Fitting a nanobody to a helical face of a DUF4129 protein

A helical surface that mixes leucines with glutamines poses a double problem: a binder must cover the greasy side chains without stranding the polar amides between them. Here that surface belonged to a DUF4129 domain-containing protein from Pseudomonadota, and the binder was a nanobody. Both the complexes and their binding outcomes were computed, never measured.

Target sequence: MGILVLASLVGAAWTLWEQSQHDPWLRLLSRARRKLAAAGVAAPAQAPPRELARLAGQHFGSGPRALALQQWLLQLEQLRYAPVASKAASRQQLATLRREFNHLAWPDR

Starting nanobody, numbered sequentially: QVQLVESGGGLVQAGGSLRLSCAASGFTISRKLVAWYRQAPGKEREWVAAIFWIGETTKYADSVKGRFTISRDNAKNTVYLQMNSLKPEDTAVYYCYVYTGGEYWGQGTQVTVSA

The nanobody's Leu33 and its CDR2 residues Phe52, Trp53 and Ile54 lay along the target helix from Leu67 to Gln78. Its framework residues Tyr37, Trp47 and Trp105, with Tyr97 of CDR3, gathered around target Ser62, Gly63 and Pro64. This design served as the current lead until another surpassed it.

The predicted effect of Tyr97Thr + Glu103Arg, both in CDR3, was strongly unfavorable for binding. Tyr97 had rested on target Pro64 and hydrogen-bonded to its backbone, while Glu103 only grazed Pro64 and Arg65. The variant had no reliable pose. Threonine was probably too short to stand in for tyrosine, and arginine may have repelled target Arg65.

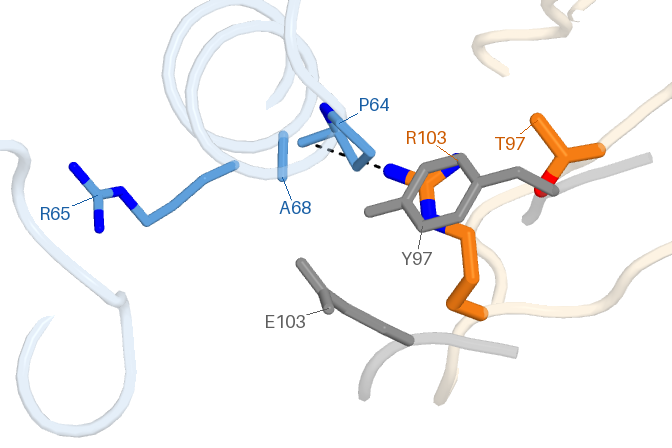
Tyr97Thr + Glu103Arg near target Pro64, Arg65 and Ala68, with old side chains gray, new ones orange and target residues blue. Each close-up shows one of several predicted models, with close polar atoms joined by dashes; the text goes by what most predictions agree on, which may be fewer bonds.

The Leu33Phe + Phe52Ile + Ile54Leu variant's modelled grip was far looser than before. The original side chains had together covered target Leu67, Gln70, Gln71, Leu74 and Gln78. All the replacements were hydrophobic, yet no convincing complex emerged, suggesting that shape mattered as well as greasiness.

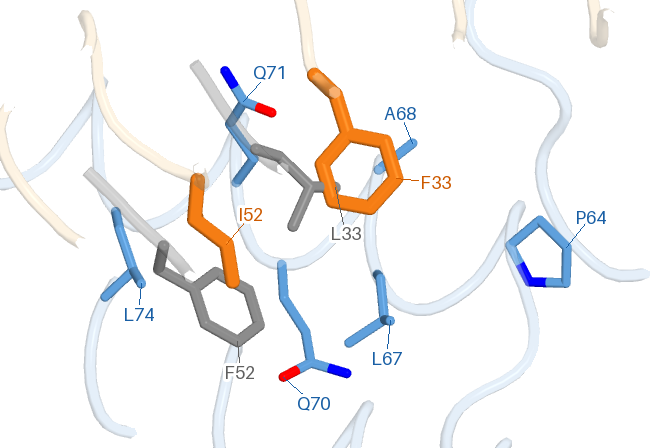
Leu33Phe and Phe52Ile beside target Leu67, Gln70, Gln71 and Leu74.

With Arg31Pro + Leu33Val + Tyr99Met, predicted binding fell sharply. Arg31 in CDR1 had merely brushed target Gln71, but Leu33 had leaned on Leu67 and Gln71, and Tyr99 in CDR3 on Ala68. The placement became uncertain, perhaps through lost packing or a loop constrained by proline.

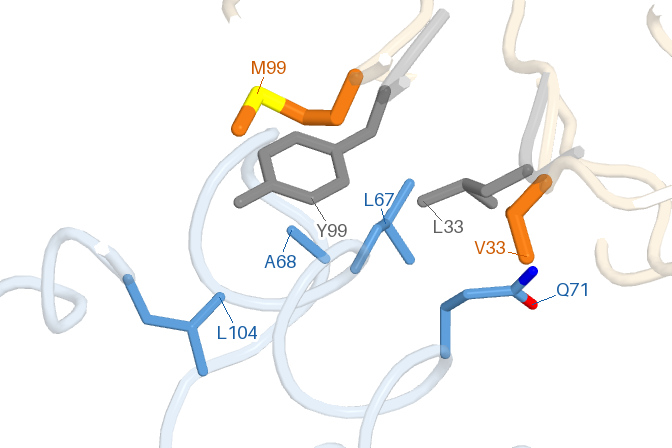
Leu33Val and Tyr99Met, laid onto the earlier pose, near target Leu67, Ala68 and Gln71.

In the model, Phe52Tyr + Tyr99Leu appeared to compromise binding severely. Phe52 had sat against target Gln70, Gln71 and Leu74, where an added hydroxyl might have been hard to accommodate. Leucine also removed the ring beside target Ala68, and without a dependable pose neither explanation could be preferred.

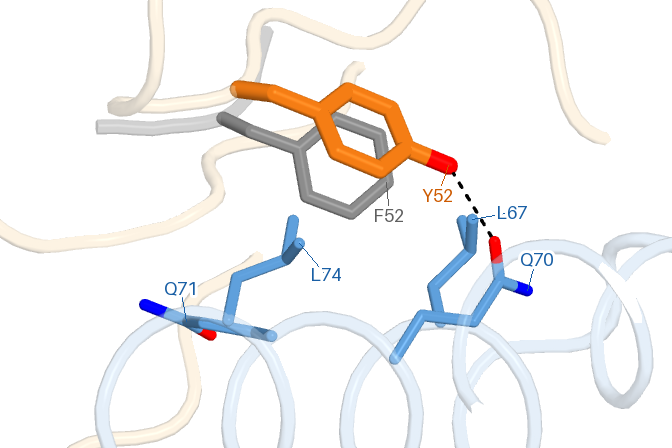
Phe52Tyr beside target Gln70, Gln71 and Leu74.

Put simply, Leu33Lys + Lys59Asp + Glu103Arg was predicted to make the binder stick much less tightly. Lysine put a charge where Leu33 had met target Leu67, and aspartate replaced the CDR2 residue that had hydrogen-bonded to target Gln70. Either, or the arginine, could have cost the design its defined pose.

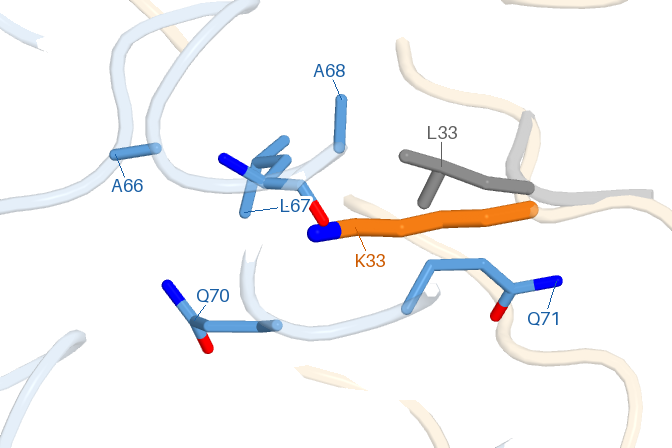
Leu33Lys, laid onto the earlier pose, near target Leu67, Gln70 and Gln71.

The Arg31Ile + Ile54Leu + Tyr97Trp variant's affinity was estimated to be far below the current lead's. Ile54 had touched target Leu74 and Gln78, and Tyr97 had fitted against Pro64. Leucine's different branching or tryptophan's bulk may have disturbed these fits, but the model offered no trustworthy new contacts.

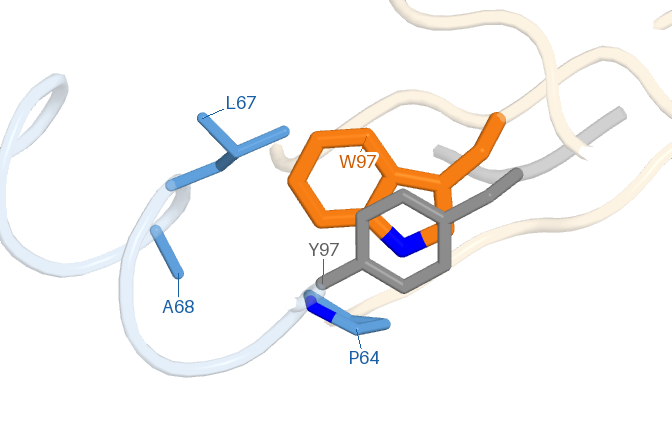
Tyr97Trp beside target Pro64, Leu67 and Ala68.

For Phe52Asn + Trp53Arg, the computed effect on binding was highly unfavorable. The two rings had spanned the target helix from Gln70 to Gln78. Polar replacements might seem suited to glutamines, but no stable placement was found, possibly because they gave up broad packing, including that on target Leu74.

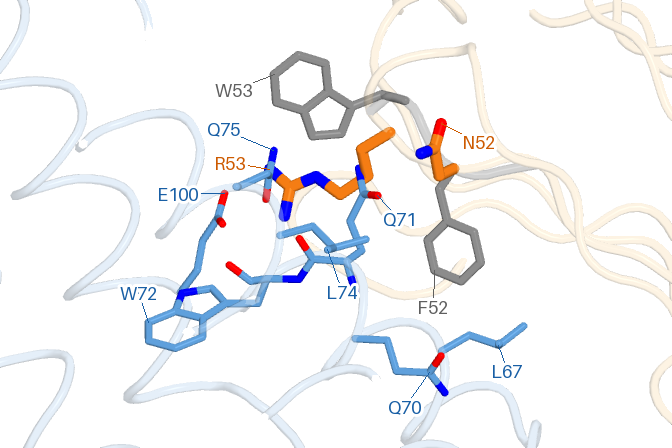
Phe52Asn + Trp53Arg, laid onto the earlier pose, near target Gln70, Gln71, Leu74 and Gln75.

The Trp53Tyr + Tyr99Phe + Glu103Trp variant's predicted grip was about as tight as before. Tyr53 kept target Gln78 and made a backbone hydrogen bond to Gln71, but lost the packing on Gln71 and Gln75. Phe99 reached target Leu104 as well as Ala68, and Trp103 spread over Pro64, Arg65, Ala68, Leu104 and Ala105. The broader CDR3 footprint brought no net gain, so the replacements were dropped.

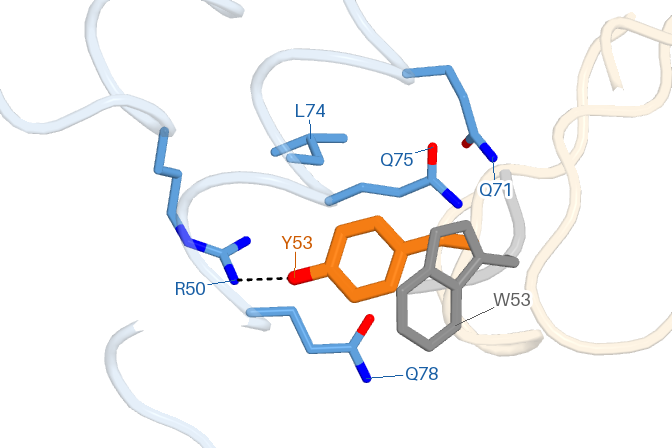
Trp53Tyr beside target Gln71, Gln75 and Gln78.

With Phe52Arg + Glu103Gly, computed binding dropped steeply, and no credible pose remained. Glu103 had contributed little contact, so trading the ring beside target Leu74 for a charge was the likelier cause, although glycine could have loosened CDR3.

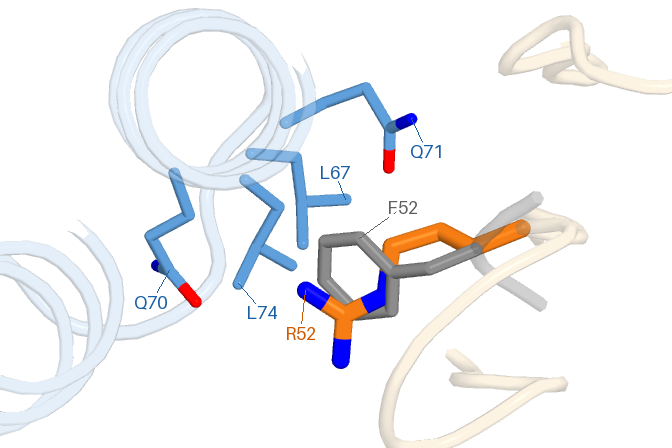
Phe52Arg beside target Gln70, Gln71 and Leu74.

Leu33Arg + Ala35Ile + Tyr97Phe appeared in the prediction to weaken binding greatly. The design introduced charge and bulk at CDR1 positions facing target Leu67, which Ala35 had scarcely reached, and removed the hydroxyl near Pro64. The unresolved complex left the blame unassigned.

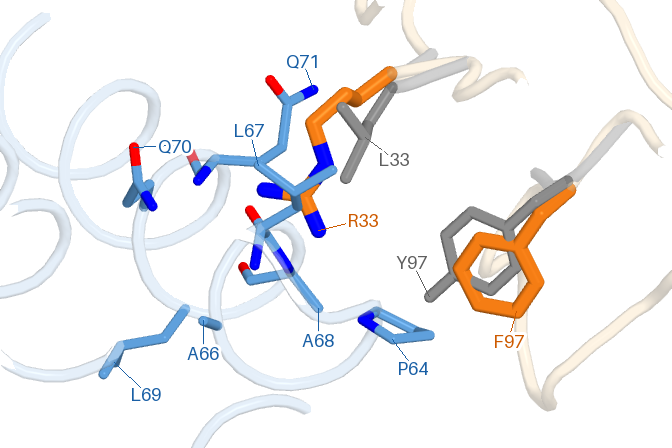
Leu33Arg and Tyr97Phe, laid onto the earlier pose, near target Pro64, Leu67 and Gln71.

In short, Leu33Ile + Trp53Phe + Thr100Val was predicted to make the binder stick much more tightly. Where Leu33 had met target Leu67 and Gln71, Ile33 lay against Gln70, Gln71 and Leu74 and made a backbone hydrogen bond to Gln71. Phe53 exchanged target Gln75 for Leu74, keeping Gln71 and Gln78. Position 100 in CDR3 made no lasting contact before or after.

The neighbors adjusted too. The binder's Arg31 gained a backbone hydrogen bond to target Gln71, and Tyr37 and Tyr97 took over Leu67, while Phe52 left Gln71 and Lys59 lost its bond to Gln70. Covering Leu74 while satisfying Gln71 plausibly explained the gain, though no replacement was tested alone. All three were carried forward as the current lead.

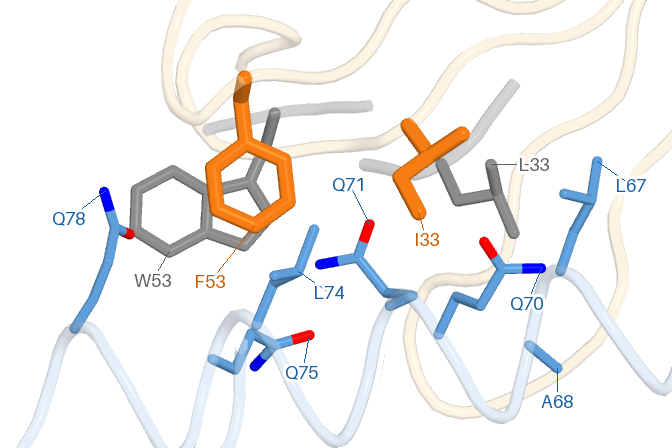
Leu33Ile and Trp53Phe beside target Gln70, Gln71, Leu74 and Gln78.

The Lys32Thr + Phe53Met + Tyr97Phe variant's estimated affinity was close to the current lead's. Thr32 in CDR1 settled on target Gln71, which lysine had only skimmed. Met53 kept Leu74 but traded Gln71 and Gln78 for Gln75, and the binder's Arg31 moved its backbone bond from Gln71 to Gln75. Phe97 still touched target Pro64 but lost Leu67 and the hydrogen bond, so that bond was apparently dispensable in this combination. The lead stayed unchanged.

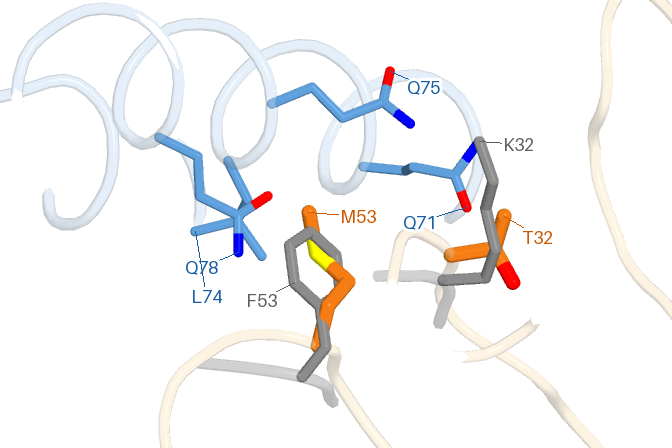
Lys32Thr and Phe53Met beside target Gln71, Leu74, Gln75 and Gln78.

The modelled effect of Arg31Ser + Lys32His + Ile33His was very unfavorable for binding. This stretch had held target Gln71 through backbone bonds, which depend on loop shape. A polar ring may also have been a poor substitute for Ile33 against target Leu74, and the pose became unreliable.

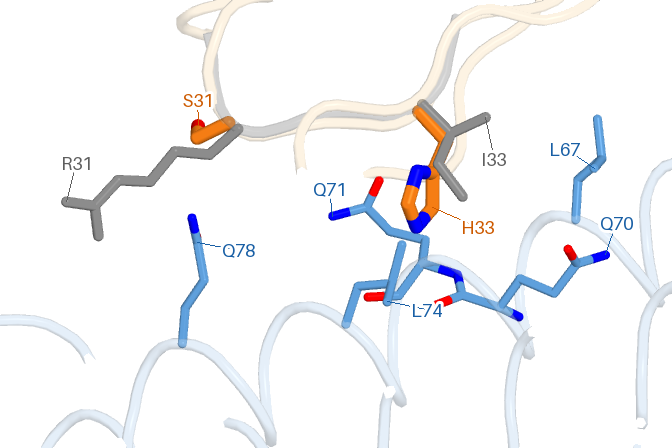
Arg31Ser and Ile33His, laid onto the earlier pose, near target Gln70, Gln71 and Leu74.

The Ile33Thr + Phe52Ser + Ile54Leu variant's computed grip was much looser than the current lead's. Each original residue had touched target Leu74. Two became small and polar, which probably stripped away its hydrophobic cover, and the model found no firm placement.

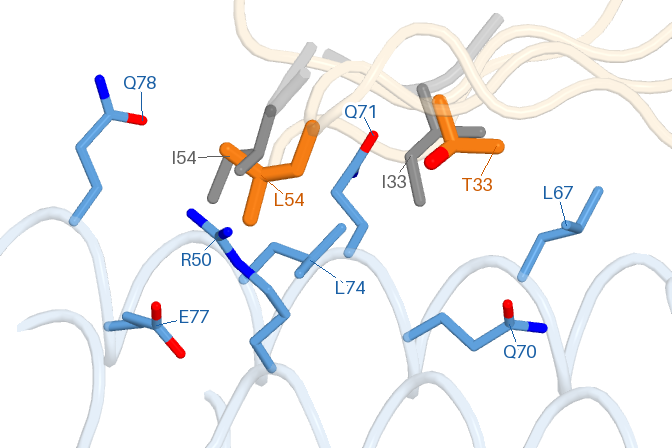
Ile33Thr and Ile54Leu near target Gln71, Leu74, Glu77 and Gln78.

With Phe52Arg + Phe53Tyr + Tyr99Met, predicted binding went far down, leaving no clear pose. Both phenylalanines had contacted target Leu74, and Tyr99 had bridged Ala68, Gln71 and Leu104. Tyrosine at 53 had been tolerated in an earlier combination, so suspicion fell more on the rings lost at 52 and 99.

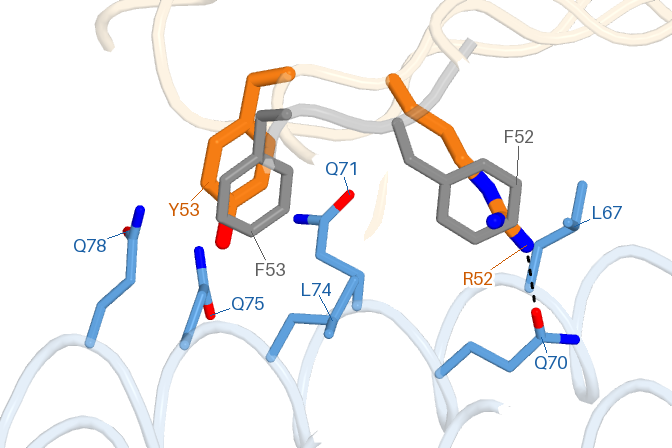
Phe52Arg and Phe53Tyr near target Gln70, Gln71, Leu74 and Gln78.

According to the model, Arg31Asn + Lys32Arg appeared to boost binding. Asn31 preserved the backbone bond to target Gln71. Where Lys32 had barely reached Gln71 and Gln75, Arg32 hydrogen-bonded to Gln75, although the binder's Ile54 slipped off Gln78. Arginine's long reach and hydrogen-bond donors suit a glutamine amide, making this a plausible but unisolated source of the gain. The pair was kept, giving a new current lead.

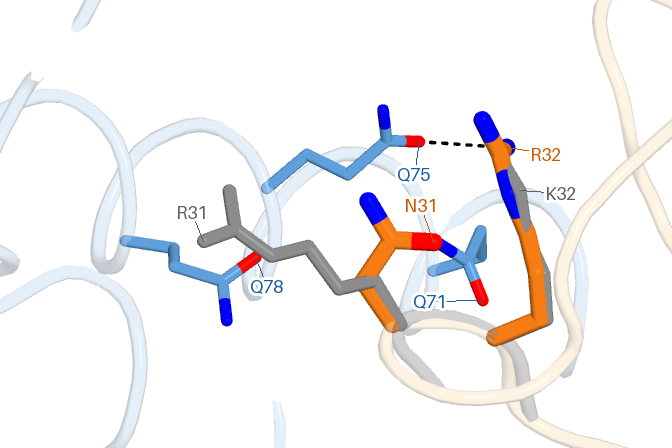
Arg31Asn + Lys32Arg beside target Gln71, Gln75 and Gln78.

Put plainly, Val34Ile + Ile54Val + Thr58Pro was predicted to leave the binder sticking about as before. Positions 34 in CDR1 and 58 in CDR2 made no persistent target contact in either form. The shorter Val54 retained target Leu74 but lost Glu77, suggesting that the latter contact mattered little. These replacements were not kept.

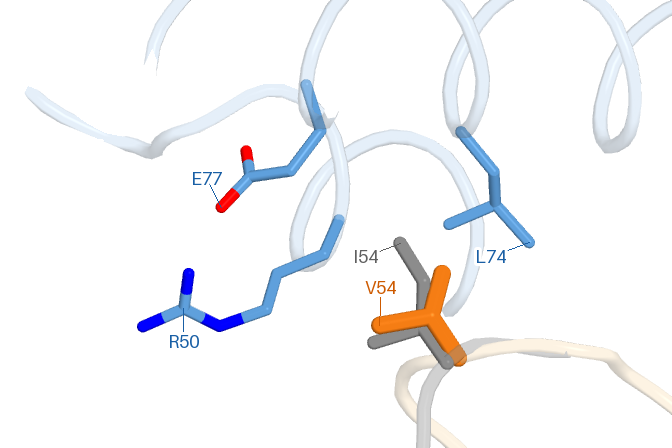
Ile54Val beside target Leu74 and Glu77.

The best design overall therefore carried Arg31Asn + Lys32Arg + Leu33Ile + Trp53Phe + Thr100Val. It had a confidently modelled interface and far better predicted binding than the start.

Final nanobody: QVQLVESGGGLVQAGGSLRLSCAASGFTISNRIVAWYRQAPGKEREWVAAIFFIGETTKYADSVKGRFTISRDNAKNTVYLQMNSLKPEDTAVYYCYVYVGGEYWGQGTQVTVSA

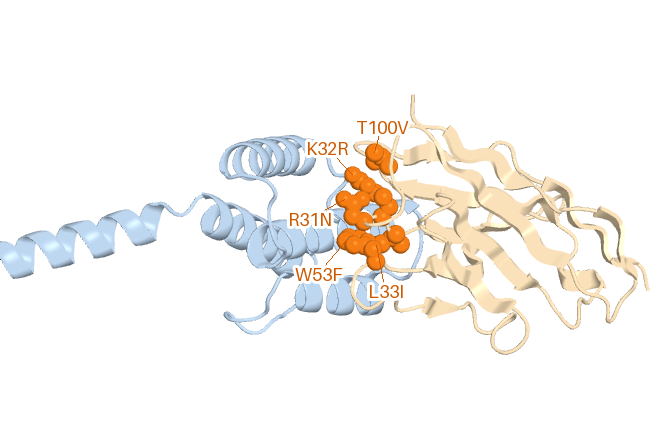
The final complex, with the target pale blue, the binder pale orange and side chains that differ from the start as orange spheres.

For this target, the predictions favored hydrophobic cover on Leu74 and hydrogen bonds to the neighboring glutamines. On the binder, that meant isoleucine at 33, phenylalanine at 53 and isoleucine or valine at 54, with the backbone at 31 and 33 holding target Gln71 and Arg32 reaching Gln75. Aromatic side chains at 97 and 99, supported by framework Tyr37, Trp47 and Trp105, covered the target from Ser62 to Ala68 and out to Leu104.

The predictions also favored keeping the binder's Phe52, since every design that replaced it fared badly. They argued against polar or charged residues at 33, leucine at 54 and loss of the ring at 97 or 99. Because replacements always came in groups, these warnings applied most firmly to the combinations tried.